# Substitutions in a nanobody against an XRE family regulator

The target was an XRE family transcriptional regulator from Pseudonocardiaceae, possibly a single domain of it.

Target sequence: MPEPIFEAAAILGARIRARRQELKLSQEQLDGRTGVHWSYLGQVERGLRNPSLRNLLRLADGLEIDLAELVRELPAPPADEGENGPERRPRRV

Starting nanobody, numbered sequentially along the chain: DVQLQASGGGSVQAGGSLRLSCVASQNGVFSYVAGWYRQVPGSQRERVALIANDVPFYAGSVEGRFTISRDNAKNSIYLQMNNLKPEDSAVYYCRADTLRSYWGQGTQVTVSS

This is the structural model for those sequences.
């Protein structure tokens, strides 16, 4: 089972899912409100994606909630992934 | 409306163990994001441990020593604290983070050297 990419992504995803379920919306119905594709939304809800500000604003609008409520008190991501400057681990081809 | 009751704090010598419990007054309160925070006087609350998407996350200072768990049948979360250090002394608060935050009243943990 894939794990969340970092703690804040897991928390954010869980909050999005909680609000969607409170509104009794399927992921496909939320896609219809927001234009955020339902399969991508499923990955966001599981903390597997780092959504753009644009996608977060679309989601907050479709969820009828202020984006501030989705992102409050999110922990900083781990420093290890961004600390080495522009160099990234080589990708395998 | 929703009430969280924390318990299990106390005094212990360094190297000892304690188990904190937090029970919610309603079902499903711990289903999304739930965790433990701590605070010493004069400082802000700090995150200790939480569960999100069924995955536990820990502050670096407690990783390997503390374990968070959840029991949905009892509407409870727990914090097992092993190898306690004086730096772990604080008031520990449970939290449920659904569409708004719910906080327990706190339970004092005191670790003597």
């Amino acid at each position: 089972m894939p794990e969340p990419i970092f703690e804040a992504a897991a928390i954010l995803g869980a909050r999005i899912r909680a609000r969607r379920q409170e509104l009794k919306l399927s992921q496909e119905q939320l896609d219809g409100r927001t234009g955020v594709h339902w399969s991508y939304l499923g990955q966001v809800e599981r903390g597997l994606r780092n959504p753009s500000l644009r996608n977060l604003l679309r989601l907050a609008d479709g969820l009828e909630i202020d984006l501030a409520e989705l992102v409050r008190e999110l922990p900083a991501p781990p420093a290890d992934e961004g600390e080495n400057g522009p160099e990234r681990r080589p990708r395998r081809v | 409306d929703v009430q969280l009751q924390a318990s299990g704090g106390g005094s212990v010598q360094a190297g000892g163990s304690l188990r904190l419990s937090c029970v919610a007054s309603q079902n499903g309160v711990f289903s999304y994001v739930a965790g433990w925070y701590r605070q010493v006087p004069g400082s802000q609350r700090e995150r200790v441990a939480l569960i999100a998407n069924d995955v536990p996350f820990y502050a670096g200072s407690v990783e390997g020593r503390f374990t968070i768990s959840r029991d949905n049948a009892k509407n409870s979360i727990y914090l097992q604290m092993n190898n306690l250090k004086p730096e772990d002394s604080a008031v520990y608060y449970c939290r449920a983070d659904t569409l708004r935050s719910y906080w327990g009243q706190g339970t004092q943990v005191t670790v003597s050297s």

All structures and effects described here came from computer prediction, and none was measured.

1. The first design changed V to S at position 33, A to K at 52 and R to M at 95. V33 had touched target I11, A52 had touched A10 and I11, and R95 had paired with E73. Predicted binding was greatly reduced from the start, which remained the reference. No reliable pose emerged, perhaps because polar side chains suited this nonpolar patch poorly.

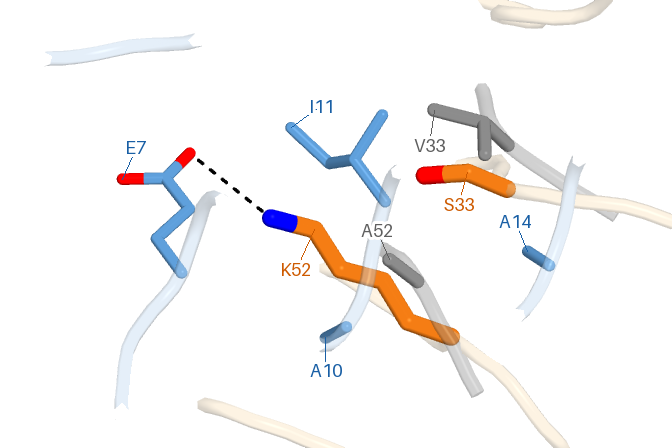
Substitutions A52K and V33S near target E7, A10, I11 and A14, with old side chains gray, new ones orange and target residues blue. These views use one predicted model apiece and draw its polar contacts as dashes; only those that persist from model to model count as bonds in the text.

2. Next came R to W at position 95, D to Q at 97 and L to Y at 99, all in CDR3. R95 had paired with target E73, D97 with R15 and R72, and L99 had rested on R19. Predicted binding was reduced. W95 found no steady partner, while Q97 hydrogen-bonded to target R15 and Y99 to E22. These neutral bonds may not have compensated for the missing salt bridges.

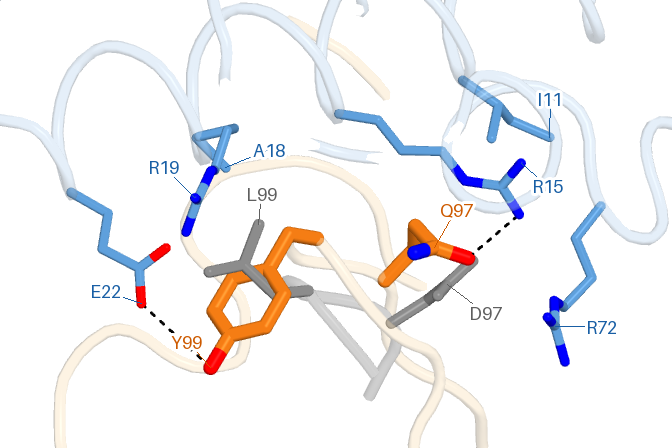
L99Y and D97Q near target R15, R19, E22 and R72.

3. In CDR2, this design changed L to V at position 50, V to Y at 55 and F to D at 57. L50 had covered target E7 and I11, V55 had met P4, and F57 had spanned P4, E7 and A10. Predicted binding was sharply reduced, and the model could not place the nanobody reliably. Trading an aromatic ring for a negative charge near target E7 was one plausible cause.

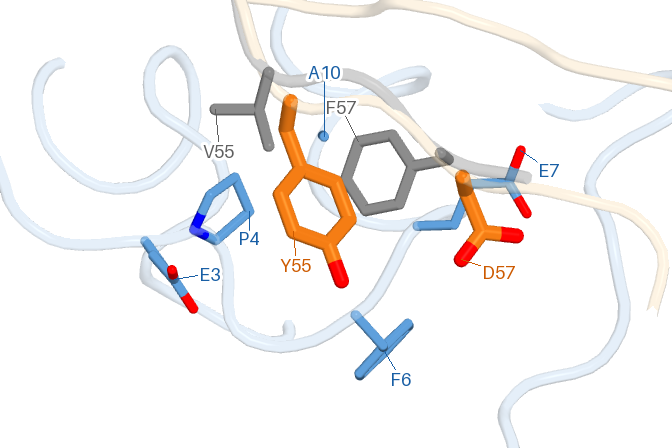
F57D and V55Y near target P4, F6, E7 and A10.

4. The substitutions here were Y to L at position 32, D to Y at 97 and L to H at 99. Y32 had touched target R17, A18 and Q21, D97 had paired with R15 and R72, and L99 had met R19. The result was reduced predicted binding. The nanobody shifted, bringing L32 onto target A14 and R15 and Y97 to E7 and I11, while H99 made only faint contact. Losing the aspartate may have freed it to move.

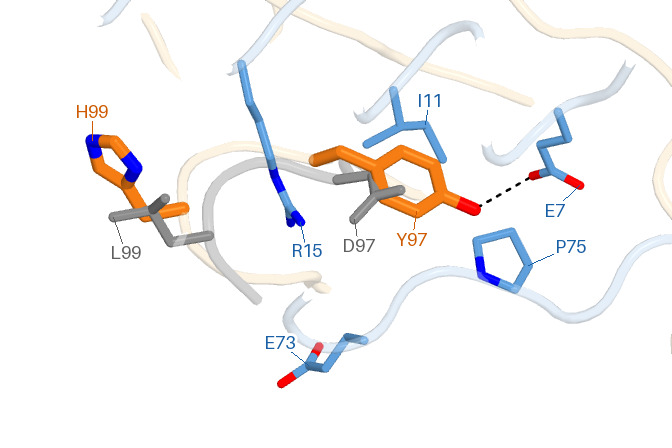
L99H and D97Y near target E7, I11 and R15, with the old binder laid onto the new pose.

5. This design combined Y to V at position 32, N to Y at 53 and R to K at 100. Y32 had hydrogen-bonded to target Q21, N53 to R17 and the backbone of A10 and E45, and R100 had grazed R72. Predicted binding was reduced. V32 packed on target A14 and A18, Y53 packed on A14 and R17, and K100 stayed peripheral. The hydrogen bonds were gone, suggesting that packing alone was insufficient here.

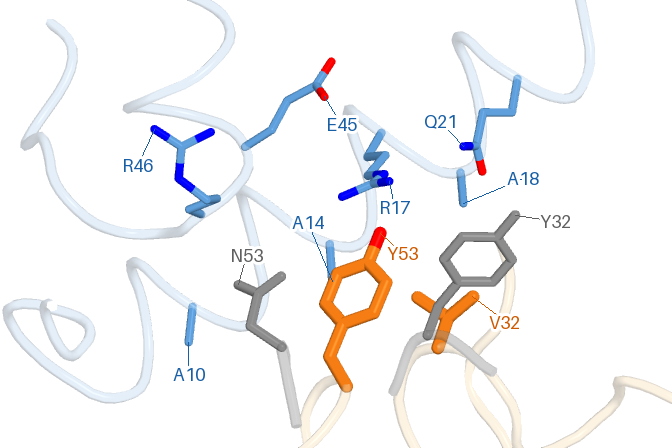
N53Y and Y32V near target A14, R17, A18, Q21 and E45.

6. Then came Y to R at position 32, L to R at 50 and S to A at 101. Y32 had lain against target R17, A18 and Q21, L50 against E7 and I11, and S101 had hydrogen-bonded to R72. Predicted binding was essentially unchanged, so the reference stayed. R32 kept the bond to target Q21 despite the like charge of R17, R50 paired with E7 while still covering I11, and A101 lost its bond. Arginine's long stem and polar tip probably preserved much of the old arrangement.

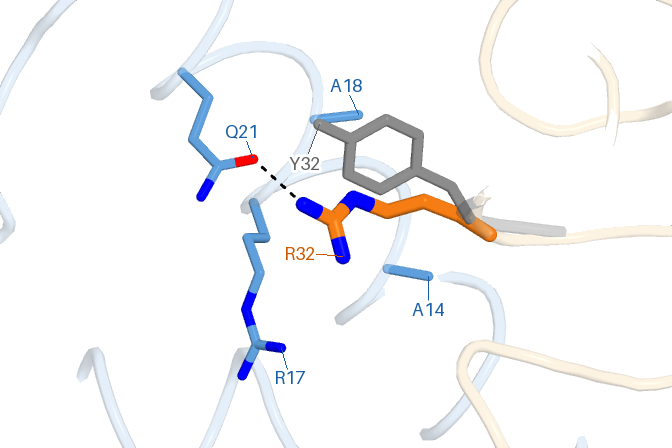
Y32R near target A14, R17, A18 and Q21.

7. Another design changed L to G at position 50, N to Q at 53 and D to K at 97. L50 had touched target E7 and I11, N53 had hydrogen-bonded to A10, R17 and E45, and D97 had paired with R15 and R72. Predicted binding was severely reduced, with no dependable pose. A lysine facing arginines and a gap over target I11 could each have contributed.

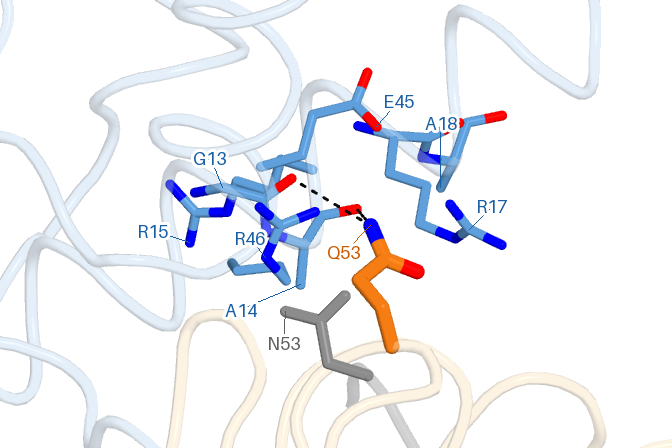
N53Q near target A14, R17, E45 and R46.

8. This design carried V to A at position 33, L to R at 50 and L to F at 99. V33 and L50 had shared target I11, L50 had also met E7, and L99 had touched R19. Predicted binding was reduced. F99 packed on target R19 and E22, and R50 paired with E7, but R50 no longer covered I11 and A33 scarcely reached it. Thinner packing around that isoleucine was a likely cost.

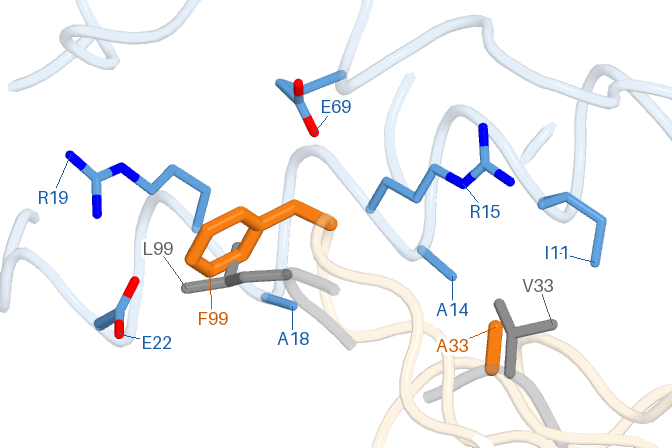
L99F and V33A near target I11, A14, R19 and E22.

9. The only substitution here was V to I at position 33, in CDR1, where valine had packed on target I11. Predicted binding was improved, and this design became the reference. I33 kept target I11 and also reached A14, so its extra carbon apparently filled nonpolar space along the helix.

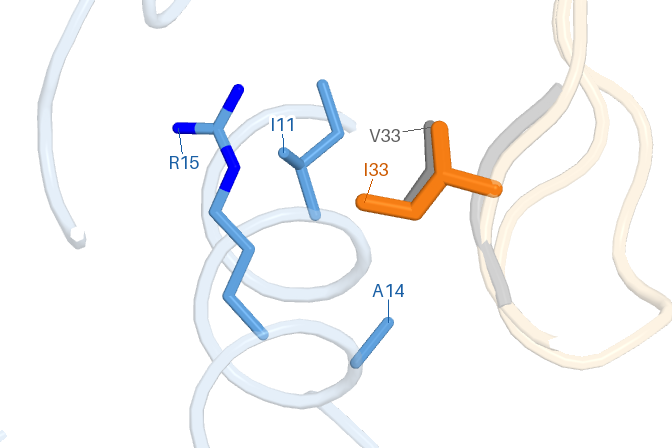
V33I near target I11, A14 and R15.

10. The next design changed S to K at position 31, V to A at 55 and P to I at 56. Only V55 had made steady contact, with target P4. Predicted binding was improved, and all three were carried into the reference. A55 still met target P4, K31 brushed Q21, and I56 had no steady partner. Nanobody Y32 gained packing on target Q21 and N53 on R17, though A52 left I11. The loops may have settled differently, but no substitution could be credited alone.

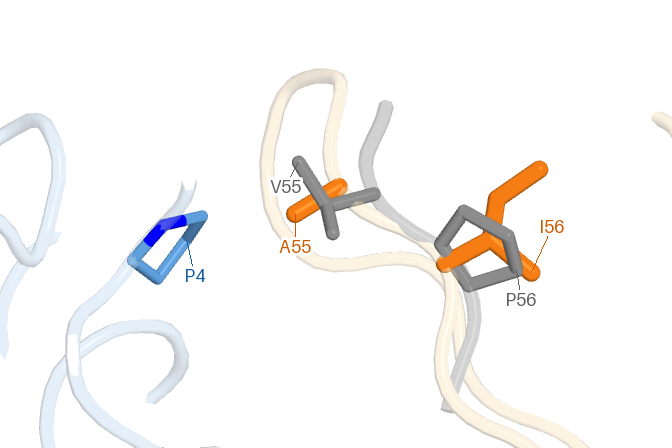
V55A and P56I near target P4.

11. A single substitution, V to I at position 29, altered a CDR1 residue with no steady target contact. Predicted binding was about unchanged, and the reference was kept. I29 also stayed clear of the target, which probably explained the indifference, although nanobody R47 and L50 lost packing on target E7.

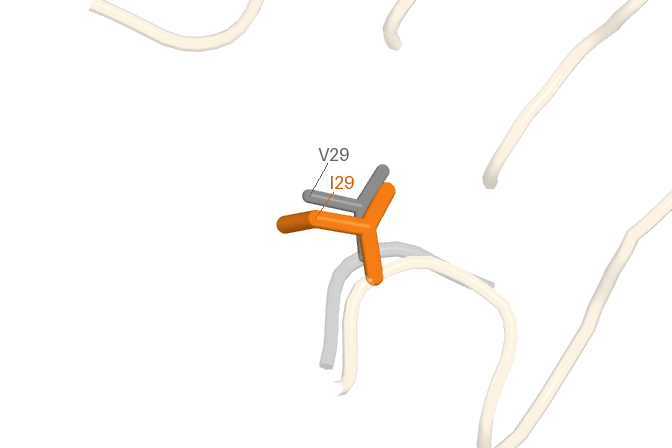
V29I, with no target residue close enough to be drawn.

12. In CDR3, T to F at position 98 replaced a residue whose backbone had hydrogen-bonded to target R15 and R72. This left predicted binding effectively unchanged, and it was not adopted. F98 made no steady contact, but nanobody S101 gained a hydrogen bond to target R72, perhaps offsetting the loss.

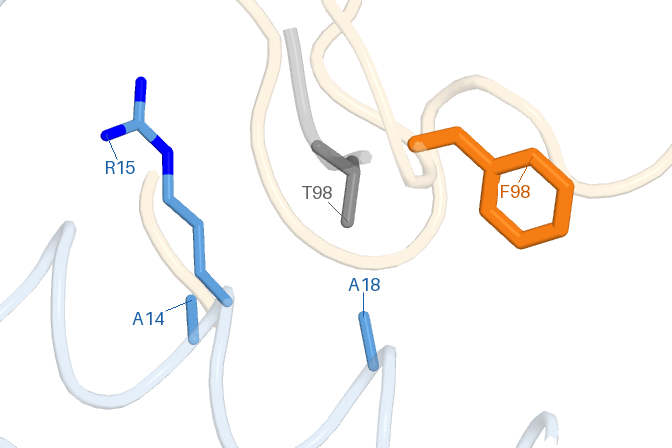
T98F near target A14, R15 and A18.

13. This design changed L to W at position 50, F to H at 57 and L to K at 99. L50 had touched target E7 and I11, F57 had covered P4, F6, E7 and A10, and L99 had met R19, I65 and R72. Predicted binding was greatly reduced. The pose shifted, with W50 on target E7 and A10, H57 on E3 and P4, and K99 paired with E22. The new salt bridge apparently could not make up for the disturbed packing.

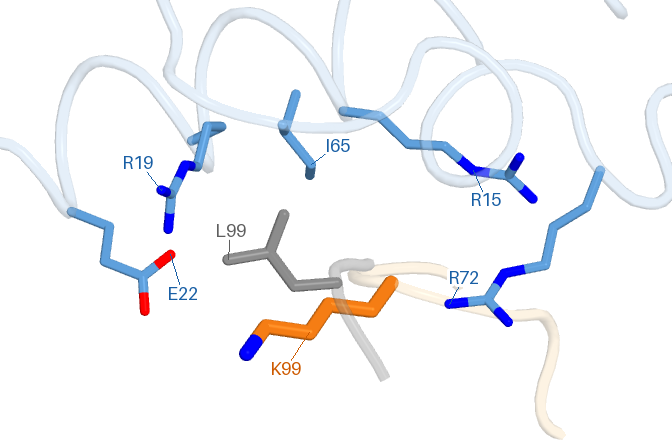
L99K near target R19, E22, I65 and R72.

14. The lone substitution S to D at position 101 replaced a serine that had only grazed target R72. Predicted binding was reduced. D101 did form a salt bridge with target R72, but nanobody Y32 lost its bond to target Q21, and R47 and N53 lost packing on E7 and R17 respectively. Those distant losses may have outweighed the local gain.

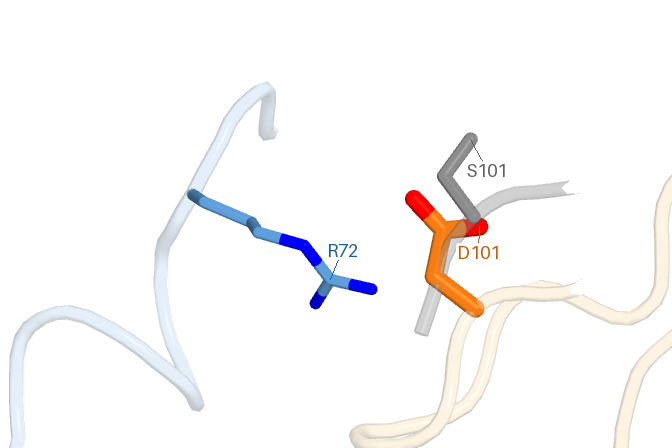
S101D near target R72.

15. Next was K to G at position 31, where lysine had lightly touched target Q21. Predicted binding remained practically unchanged, and the reference kept K31. Glycine made no steady contact, suggesting that the lysine had added little in this setting.

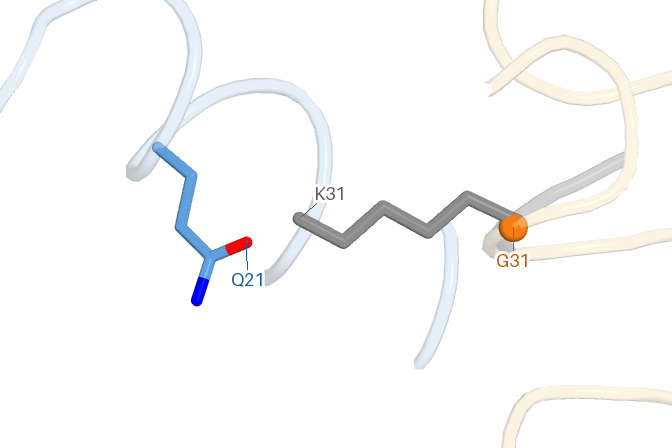
K31G near target Q21.

16. This design joined D to E at position 54, T to F at 98 and S to D at 101. D54 had lacked a steady partner, the T98 backbone had bonded to target R15 and R72, and S101 had grazed R72. Predicted binding was improved, making this the reference. E54 brushed target R17, F98 had no steady contact, and D101 paired with R72 despite nearby E73. Nanobody K31 gained a hydrogen bond to target Q21, while R95 lost its salt bridge to E73. Neither F98 nor D101 had helped alone, so the gain came from E54 or from the combination, and the contacts did not settle which.

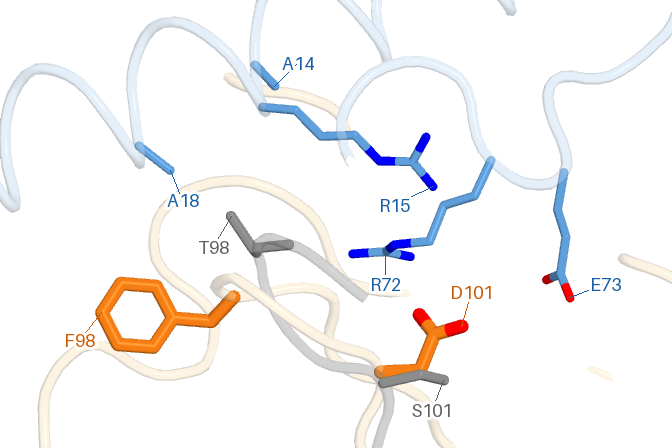
T98F and S101D near target R15, R72 and E73.

17. In CDR2, A to K at position 55 replaced a small side chain resting on target P4. Predicted binding was reduced. K55 kept target P4 and added a salt bridge to E3, so the contacts did not explain the decline.

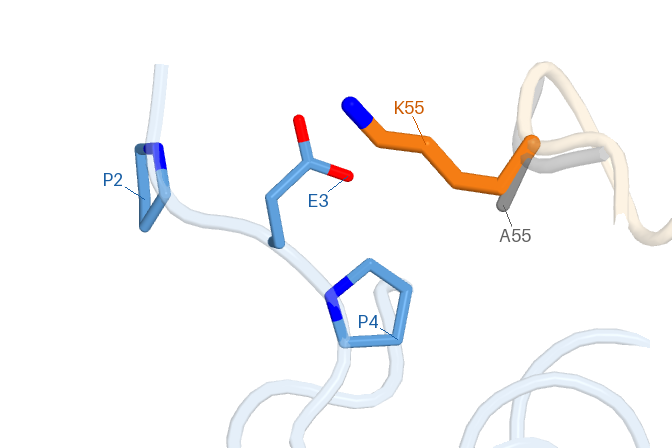
A55K near target P2, E3 and P4.

18. This design changed A to S at position 55, D to N at 97 and L to T at 99. A55 had touched target P4, D97 had paired with R15 and R72, and L99 had packed on R19 and E22. Predicted binding was strongly reduced. S55 still met target P4, but N97 only skimmed A18 and T99 touched I65 instead. Since asparagine resembles aspartate in shape, the missing charge was a likely contributor.

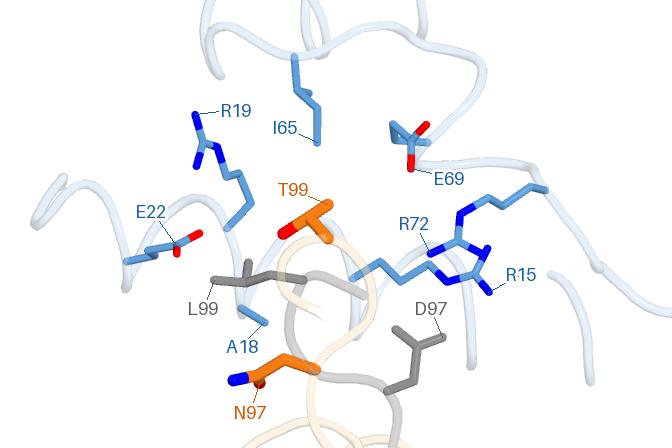
L99T and D97N near target R15, A18, R19, I65 and R72.

19. The substitutions here were I to V at position 33, L to M at 99 and R to F at 100. I33 had packed on target I11 and A14, L99 on R19 and E22, and R100 had grazed R72. The outcome was greatly reduced predicted binding. V33 and M99 made only faint contacts, and F100 had no steady partner. Packing had loosened at both ends of the target helix, a plausible reason for the drop.

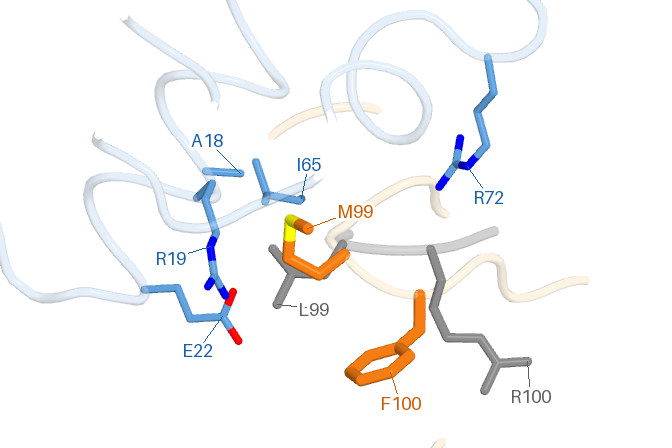
L99M and R100F near target R19, E22, I65 and R72.

Design 16 was the best overall, with a confidently modelled interface and predicted binding greatly improved over the start. It retained the substitutions of designs 9, 10 and 16.

Final sequence: DVQLQASGGGSVQAGGSLRLSCVASQNGVFKYIAGWYRQVPGSQRERVALIANEAIFYAGSVEGRFTISRDNAKNSIYLQMNNLKPEDSAVYYCRADFLRDYWGQGTQVTVSS

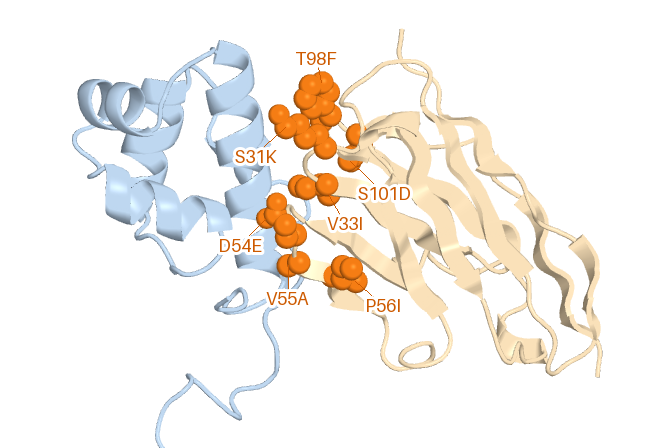
The whole final complex, with the target pale blue, the binder pale orange and side chains that differ from the start as orange spheres.

The predictions favored nonpolar cover along the target from P4 to A14. Isoleucine at nanobody position 33, reaching target I11 and A14, had the clearest individual support. Beside it lay L50, the small A52 and A55, and the aromatic F57, while framework R47 paired with target E7. Nanobody Y32 and N53 combined packing with hydrogen bonds to target Q21 and the E45 backbone, respectively. In CDR3, the predictions favored an acid at 97, facing target R15 and R72, and leucine at 99, against R19 and E22. Aspartate at 101 was favored only together with E54 and F98.

The predictions argued against thinning the cover over target I11, removing the charge at nanobody position 97, or replacing N53, F57 or L99, although most of that evidence came from combined substitutions. They also argued against assuming that an added salt bridge helps, since K55 and D101 each formed one and each, on its own, reduced predicted binding.